# Antibody recognition of a helix-turn-helix transcriptional regulator

Target, a helix-turn-helix transcriptional regulator: MLLKSKSETKEKDEKETTVYSTETSYGKKLNLSPNEKLKLVDSLTPREKETFFILLGGYSLKEAAKKLNIRYSTVNTYQTAIYKKLNVNSRAELIINFRDLWEPREE

Starting antibody Fv: VH: EVQLVQSGAEVKKPGASVKVSCKASGYNFTNYFIHWVRQAPGQGLEWIGGIYPLLDKPKYRRKFQGRVTMTADTSTSTVYMELSSLRSEDTAVYYCTRLVLGGGPLFFDYWGQGTLVTVSS VL: DVQVTQSPSSLSASVGDRVTITCRSSQSISYSNGNDLLSWYLHKPGKAPQLLIYGASTRASGVPDRFSGSGSGTDFTLTISSLQPEDFATYYCLQINFGSATFGQGTKVEIK

The predicted pose of the binder on its target:
């Protein structure tokens, strides 16, 4: 919040920069374009992608393990890898930053 | 070889239901969304909805909400689309297609051969 | 509701002509570009649609280099630099997310 007005005014030279984030009551909001979000998701392994979509669908880790037919500990490892690769620290941060890829606007 | 093979043509009366299948092969079925698209005679392509095989919550175009049901069977790598309360304007070729995340962009890379559904009195 | 409008609805052209088809989204995606959500398809009667361009400008594998895409934001263009007999078809742009898709109404390209 300290740099909110300043960062926007330095503005001409920052066209593709996505280097900052904003704290919210739900966690860190990454300032990523849709293209940047899709590239991060594409960096996930096939199993990590499956897990990512299940988590965004609102399922628990136990439900994810059941759907994937793997152990809970393995799903937890996938969640840890997802969080690291997507630069988030919680399910809340995952949702606020990536749910728009999953929950498109209704037509 | 990625393939999406659909069930055969159907002829139905108004008010009936139709269930079209789409069997996937040549790739990991649970890694991709499957979408359904139709084309009525003399009309353009129209999106119906999509499903991720590991989720029980498909997304439908609002126009079809309440009449369409999509399901997936991971044990047979098959997606189904059921359209109920059929009308003559539902006469169309119905396609399933695979959604790909290809290094950032989203697109439909492989398509089923199409299933003609004819609704006539 | 998101609408995607193509122009023209149809055109007639000769072999060798340069053809340009435009696609406009009625709503911009609120983030800086929609290019990764825009693709172009070719459709001939009796056949499944075929991917031509994805990410607004990337040619799909096996697609001849006479096909090119450009644009950003709400306005996009498909260009065929030198029309061939096999390019007689209807062309569609598509704006797509994981859980929704909107096709343009199509542009029928007819050979004179």
């Amino acid at each position: 919040m300290l740099l909110k007005s300043k960062s926007e005014t330095k503005e001409k030279d920052e066209k593709e920069t996505t280097v900052y984030s904003t704290e919210t009551s739900y966690g860190k909001k990454l300032n990523l374009s849709p293209n940047e979000k899709l590239k991060l998701v594409d960096s996930l392994t096939p199993r990590e992608k499956e897990t990512f979509f299940i988590l965004l669908g609102g399922y628990s880790l136990k439900e994810a393990a059941k759907k994937l037919n793997i152990r809970y500990s393995t799903v937890n490892t996938y969640q840890t890898a997802i969080y690291k690769k997507l630069n988030v620290n919680s399910r809340a941060e995952l949702i606020i930053n990536f749910r728009d890829l999953w929950e498109p606007r209704e037509e | 070889e990625v393939q999406l093979v659909q069930s055969g043509a159907e002829v139905k009366k108004p008010g009936a239901s139709v269930k079209v299948s789409c069997k996937a092969s040549g790739y990991n079925f649970t890694n991709y969304f499957i979408h359904w698209v139709r084309q009525a005679p003399g009309q353009g392509l129209e999106w119906i909805g999509g499903i991720y095989p590991l989720l029980d919550k498909p997304k439908y175009r609002r126009k079809f909400q309440g009449r369409v049901t999509m399901t997936a069977d991971t044990s047979t790598s098959t997606v189904y689309m059921e359209l109920s309360s059929l009308r003559s304007e539902d006469t169309a070729v119905y396609y399933c297609t695979r959604l790909v995340l290809g290094g950032g962009p989203l697109f439909f890379d492989y398509w089923g051969q199409g299933t003609l559904v004819t609704v006539s009195s | 509701d998101v609408q995607v409008t193509q122009s023209p609805s149809s055109l007639s052209a000769s072999v060798g002509d340069r053809v340009t088809i435009t696609c406009r989204s009625s709503q911009s995606i609120s983030y800086s570009n929609g290019n990764d959500l825009l693709s172009w398809y070719l459709h001939k009667p009796g056949k499944a649609p075929q991917l031509l361009i994805y990410g607004a400008s990337t040619r799909a594998s096996g697609v001849p280099d006479r096909f090119s895409g450009s644009g950003s934001g709400t306005d996009f263009t498909l260009t065929i630099s030198s029309l061939q007999p096999e390019d007689f078809a209807t062309y569609y742009c598509l704006q797509i997310n994981f859980g929704s898709a909107t096709f343009g109404q199509g542009t029928k390209v007819e050979i004179k």

Every structure and outcome described here comes from prediction, and none from measurement.

## Trial 1

The first changes are H:p.Asn31Tyr and H:p.Gly102Asp (H: and L: mark the antibody's heavy and light chains, each numbered sequentially; target residues have no prefix). In CDR-H1, H:Asn31 rests against Glu50, while H:Gly102 in CDR-H3 has no stable contact.

The pair ranks better than the start and becomes the reference, the design on which further changes are made. H:Tyr31 reaches Pro46 as well as Glu50, and H:Asp102 only grazes Asp42. The ring's wider packing surface may explain the gain, although neither change is tested alone.

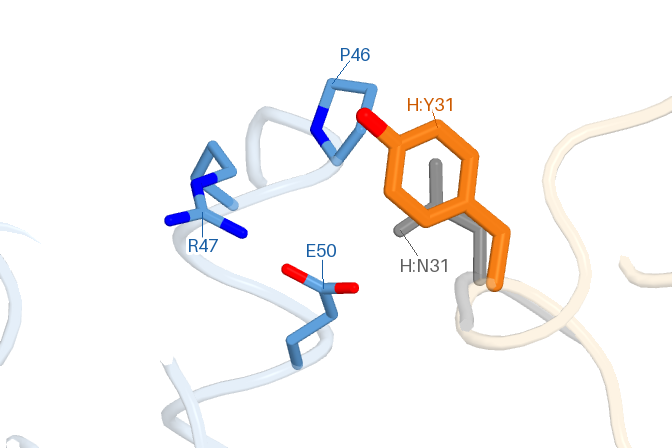
H:p.Asn31Tyr, with the old side chain in gray, the new in orange, and target Pro46, Arg47 and Glu50 in blue. Each close-up shows one of several predicted models, with close polar atoms joined by dashes; the text counts only contacts that most of the models share.

## Trial 2

H:p.Thr30Lys replaces a hydrogen-bond partner of Glu50, and L:p.Asn33Thr alters a CDR-L1 residue that brushes Ser33, Pro34 and Asn35.

The combination is predicted to be severely damaging and is discarded. No reliable complex emerges, so the cause is unresolved, but placing a positive charge near a glutamate evidently guarantees nothing.

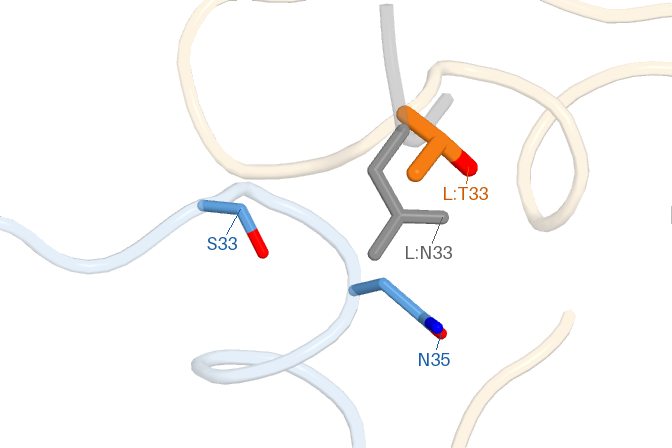
L:p.Asn33Thr laid onto the reference pose, beside target Ser33 and Asn35.

## Trial 3

H:p.Lys59Arg accompanies L:p.Phe98Ile. H:Lys59 in CDR-H2 lies against Trp102 and forms a salt bridge with Glu103. L:Phe98 in CDR-L3 contacts Leu38, Phe53 and Leu101, with a main-chain hydrogen bond to the last.

The variant ranks far worse and is dropped. It has no dependable pose. Charge and hydrophobicity are conserved, which suggests that shape matters at one or both sites.

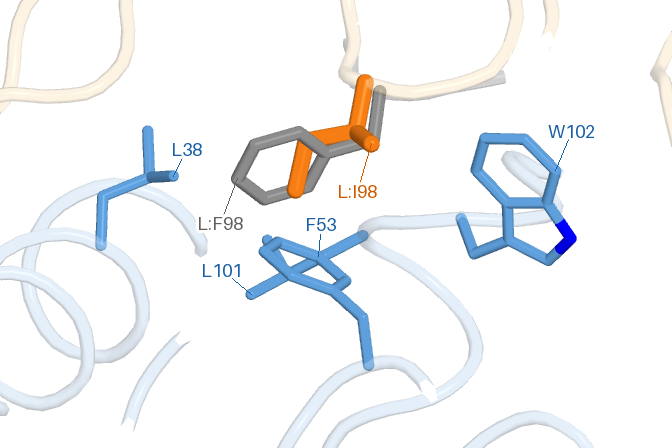
L:p.Phe98Ile among target Leu38, Phe53, Leu101 and Trp102.

## Trial 4

H:p.Asp56Ala and H:p.Lys59His both fall in CDR-H2. The aspartate lightly touches Tyr59 and Lys67, while the lysine engages Trp102 and Glu103.

Together they are expected to reduce affinity sharply, and the reference stands. The binding mode becomes uncertain. Histidine, shorter and mostly neutral, would probably forfeit the Glu103 salt bridge, though the alanine may also contribute.

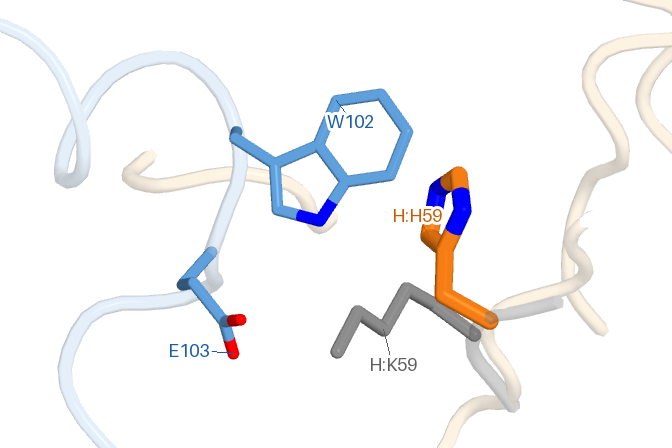
H:p.Lys59His superimposed on the reference pose, with target Trp102 and Glu103.

## Trial 5

L:p.Gly34Ile adds a branched side chain at a CDR-L1 position with no persistent target contact.

This is a far better predicted binder and becomes the reference. L:Ile34 merely skims Pro34 and Asn35, but contacts appear elsewhere: L:Val2 meets Pro104, L:Ser28 meets Glu107, and L:Tyr31 hydrogen-bonds to Asp100. Replacing a flexible glycine may settle the loop into a shape that presents its neighbors better.

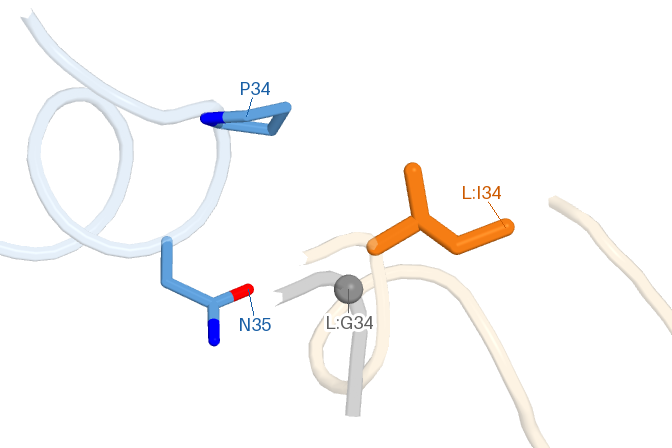
L:p.Gly34Ile beside target Pro34 and Asn35.

## Trial 6

H:p.Gly103Asn alters a CDR-H3 residue whose backbone hydrogen-bonds to Asp42.

The variant ranks worse, so glycine stays. The bond survives and H:Tyr52 gains contact with Glu50, but L:Ser28 loses its packing against Glu107. The loop may prefer backbone angles that glycine adopts more easily.

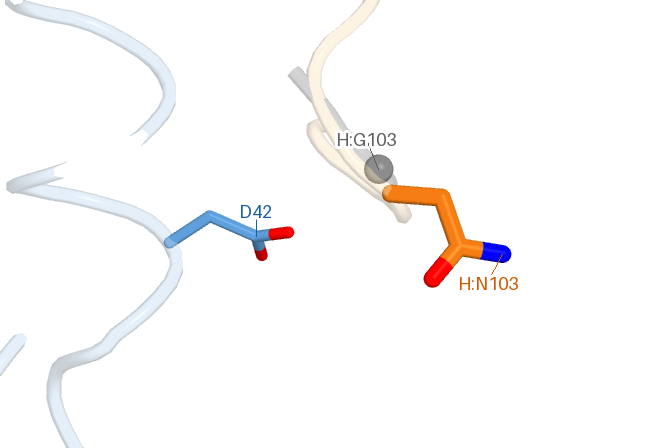
H:p.Gly103Asn with target Asp42.

## Trial 7

L:p.Asn35Ser shortens a CDR-L1 side chain in marginal contact with the target's Asn35.

The change is predicted to be tolerated, without gain, and is not kept. L:Ser35 now hydrogen-bonds to Asn35, while L:Asn33 loses its bond and packing there. One polar partner appears to stand in for another.

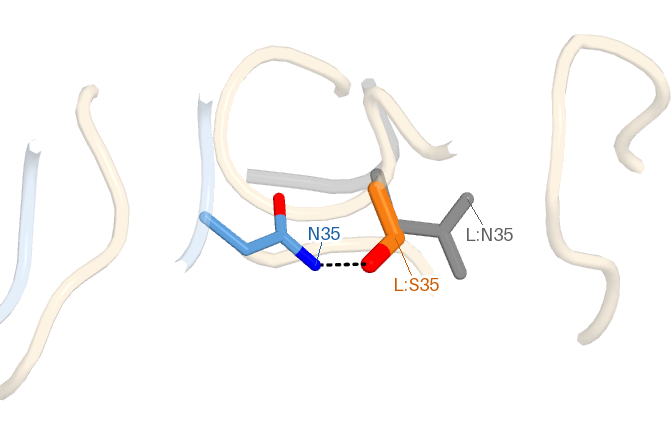
L:p.Asn35Ser with target Asn35.

## Trial 8

L:p.Asp36Asn is paired with L:p.Ala101Gly. L:Asp36 lies against Asn35 and bonds to it through the backbone, whereas L:Ala101 in CDR-L3 makes no lasting contact.

The design ranks about the same, leaving the reference in place. L:Asn36 preserves both interactions, which seem not to need a charge. Elsewhere, L:Asn97 loses its hydrogen bond to the Asp100 backbone.

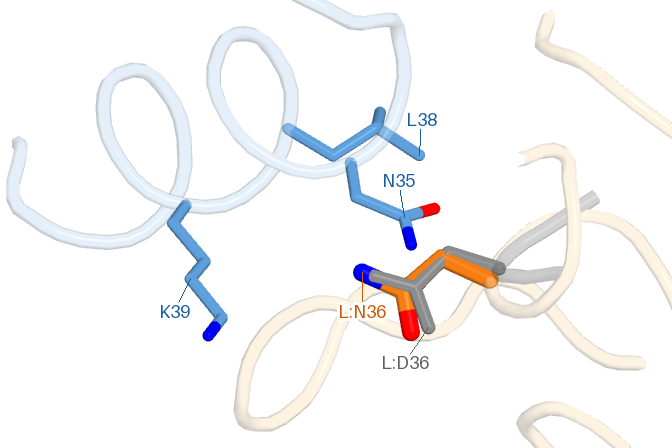
L:p.Asp36Asn near target Asn35, Leu38 and Lys39.

## Trial 9

H:p.Pro58Ala joins H:p.Gly103Asn. The CDR-H2 proline has no regular target partner, and the glycine backbone bonds to Asp42.

The result is a far poorer predicted binder and is set aside. No trustworthy pose is found. Since the asparagine alone costs less in trial 6, losing proline probably adds harm, perhaps by loosening CDR-H2.

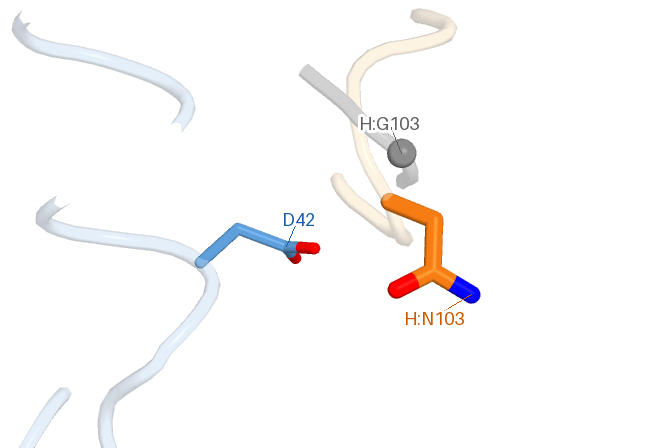
H:p.Gly103Asn shown with target Asp42.

## Trial 10

H:p.Leu55Met exchanges a CDR-H2 side chain that sits against Ile54 and Tyr59.

Predicted affinity is essentially unchanged, and leucine is retained. Methionine keeps the Tyr59 contact but gives up Ile54, suggesting some latitude in hydrophobic shape here.

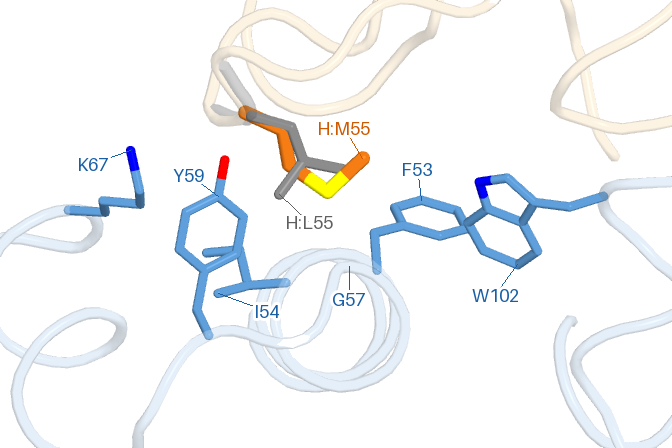
H:p.Leu55Met amid target Phe53, Ile54, Tyr59 and Trp102.

## Trial 11

H:p.Phe107Gly removes a CDR-H3 ring with no consistent target contact, while L:p.Asp36Asn revisits a partner of Asn35.

The pair is predicted to be tolerated but brings no advance and is not adopted. H:Gly107 stays out of contact, L:Asn36 keeps its hold on Asn35, and the L:Asn35 backbone adds a bond there. H:Asp102 no longer crowds the like-charged Asp42, but L:Val2 leaves Pro104 and L:Tyr31 leaves Arg105. Gains and losses plausibly cancel.

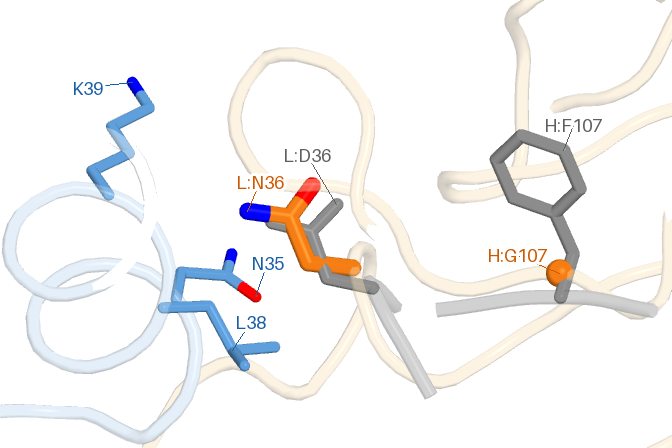
L:p.Asp36Asn and H:p.Phe107Gly, with target Asn35, Leu38 and Lys39.

## Trial 12

L:p.Asn33Gly deletes a side chain that, in the current reference, touches and hydrogen-bonds to both Ser33 and Asn35.

The change is expected to reduce affinity and is rejected. Glycine still bonds to Asn35 through its backbone, but Ser33 is released. The amide's value probably lies in bridging the two polar residues.

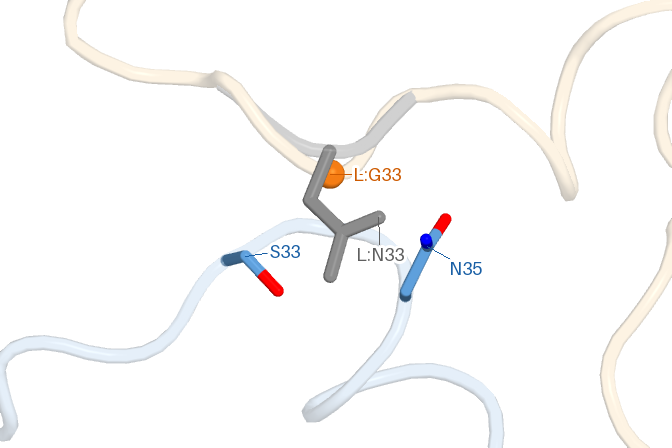
L:p.Asn33Gly with target Ser33 and Asn35, the reference laid onto the new pose.

## Trial 13

H:p.Phe33Arg comes with L:p.Ser30Asp. H:Phe33 in CDR-H1 nestles against Phe53 and Trp102, while L:Ser30 only just reaches Glu107.

The variant ranks far worse and goes no further. Its placement is unreliable. Arginine would bring charge into an aromatic patch, and aspartate could repel Glu107, so either may be responsible.

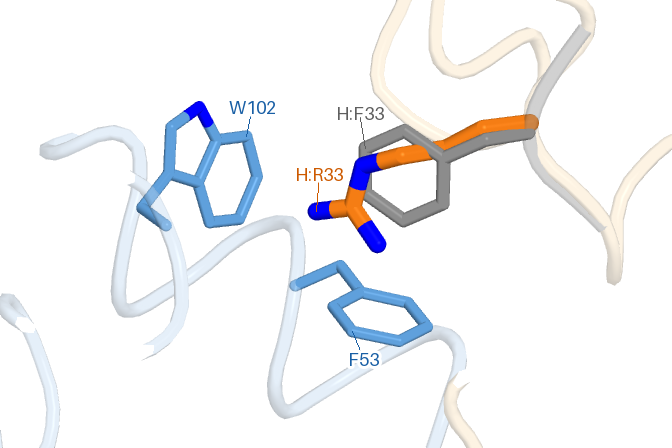
H:p.Phe33Arg overlaid on the reference pose, with target Phe53 and Trp102.

## Trial 14

H:p.Leu101Val trims a CDR-H3 residue that spans Leu38, Val41 and Asp42 on a target helix.

This single change is predicted to be highly damaging, and leucine remains. The complex is no longer modelled with confidence. Valine is shorter and branches closer to the backbone, so it probably cannot fill the same space.

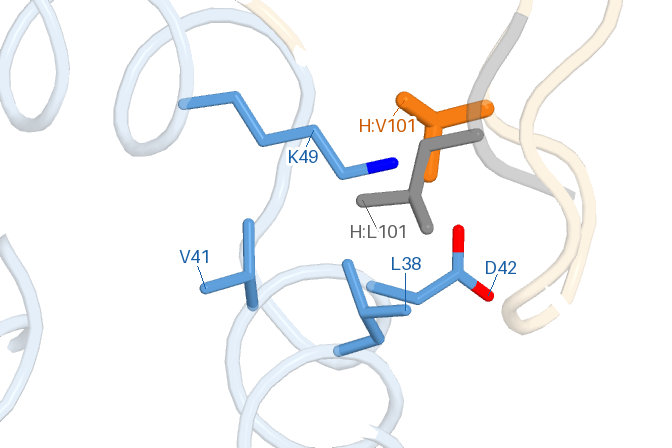
H:p.Leu101Val with target Leu38, Val41, Asp42 and Lys49.

## Trial 15

H:p.Tyr52Gly removes the CDR-H2 side chain that leans on Phe53.

Affinity is expected to fall steeply, so the reference holds. No convincing pose remains. Glycine offers neither the ring nor the hydroxyl of tyrosine and may also make the loop more mobile.

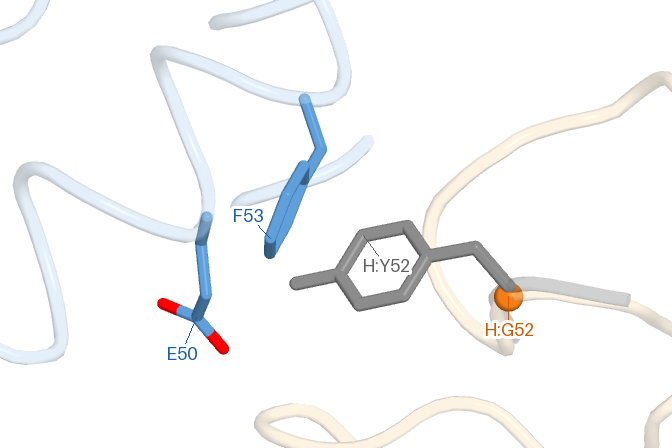
H:p.Tyr52Gly placed on the reference pose, near target Glu50 and Phe53.

## Trial 16

L:p.Asn33Leu and L:p.Ile34Ser alter adjacent CDR-L1 residues. The asparagine bonds to Ser33 and Asn35, and the isoleucine grazes Pro34 and Asn35.

This much poorer predicted binder is discarded. L:Ser34 gains a hydrogen bond to Asn35 and H:Asp102 moves clear of Asp42, but L:Leu33 finds no stable partner, and L:Val2 and L:Ser28 lose the packing gained in trial 5. A missing polar bridge and an altered loop shape may both contribute.

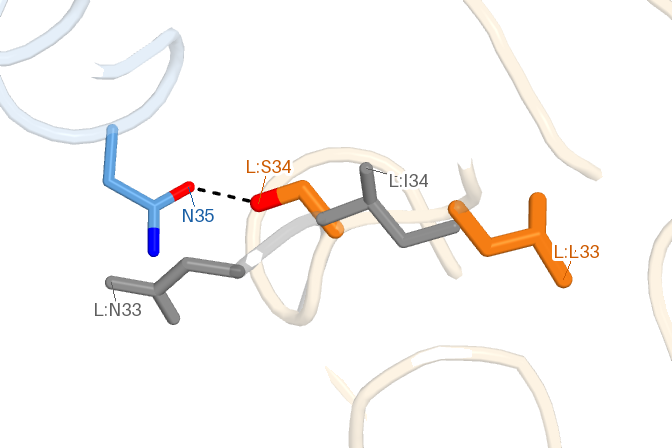
L:p.Asn33Leu and L:p.Ile34Ser with target Asn35, the reference superimposed on the new pose.

## Trial 17

H:p.Tyr52Glu is combined with H:p.Lys57Trp. H:Tyr52 contacts Phe53, while H:Lys57 lies along Tyr59 and hydrogen-bonds to the Gly57 backbone.

The pair ranks far worse and is not carried forward. It yields no credible arrangement. A carboxylate is probably ill suited to Phe53, and bulky tryptophan may not reproduce the lysine's bond, but the effects cannot be separated.

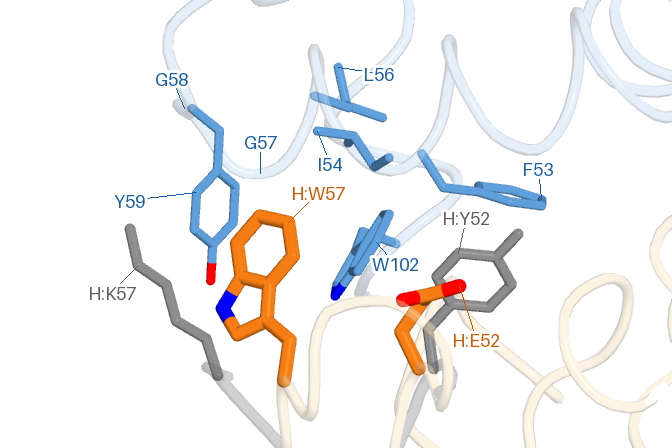
H:p.Tyr52Glu and H:p.Lys57Trp laid onto the reference pose, with target residues including Phe53, Gly57 and Tyr59.

## Trial 18

H:p.Tyr52Phe takes only the hydroxyl from the ring that contacts Phe53.

The change is predicted to be strongly damaging, and tyrosine is kept. The pose shifts, with H:Phe52 now against Gly57. H:Lys59 gains packing with Glu103 and H:Asp102 parts from Asp42, but L:Asn97 loses its bond to the Leu101 backbone and its contact with Glu103. The hydroxyl seems to matter, although no direct bond to the target explains why.

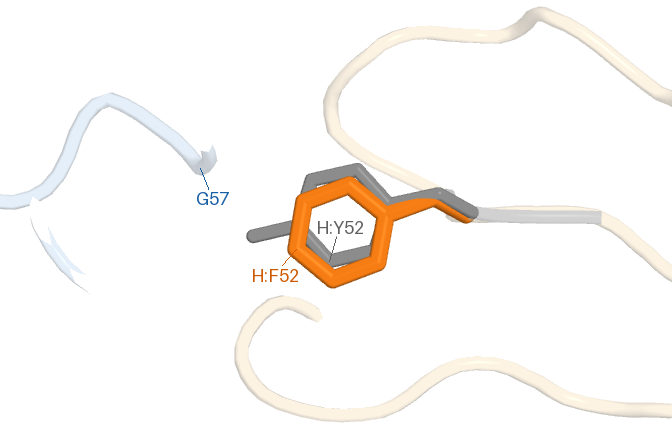
H:p.Tyr52Phe with target Gly57, the reference overlaid on the new pose.

## What the target favors

The best design overall is that of trial 5: VH: EVQLVQSGAEVKKPGASVKVSCKASGYNFTYYFIHWVRQAPGQGLEWIGGIYPLLDKPKYRRKFQGRVTMTADTSTSTVYMELSSLRSEDTAVYYCTRLVLDGGPLFFDYWGQGTLVTVSS VL: DVQVTQSPSSLSASVGDRVTITCRSSQSISYSNINDLLSWYLHKPGKAPQLLIYGASTRASGVPDRFSGSGSGTDFTLTISSLQPEDFATYYCLQINFGSATFGQGTKVEIK

It carries H:p.Asn31Tyr, H:p.Gly102Asp and L:p.Gly34Ile, ranks far better than the start, and has a confidently predicted interface.

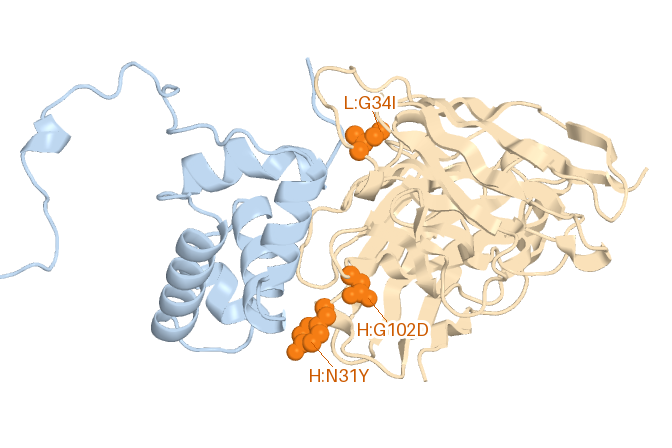
The final complex, with the target in pale blue, the binder in pale orange and side chains that differ from the start as orange spheres.

The predictions favor closely fitted nonpolar groups over the target's helices: H:Leu101 against Leu38 and Val41, and H:Tyr52 against Phe53. Even the near relatives valine and phenylalanine, respectively, are poor substitutes. H:Phe33 and L:Phe98 cover Phe53 and Trp102, although their importance is inferred from paired changes.

Around this core, the modelled interface uses polar partners: L:Asn33 for Ser33 and Asn35, the H:Gly103 backbone for Asp42 and, again on paired evidence, H:Thr30 for Glu50 and H:Lys59 for Glu103. The clearest single gain comes from L:Ile34, probably through loop shape, while H:Tyr31 and H:Asp102 are favored as a pair.

There is room for similar side chains at H:Leu55, L:Asn35 and L:Asp36. The predictions argue against shrinking the core residues, placing charge against the aromatic patch, removing the L:Asn33 amide, or trading H:Gly103 for asparagine.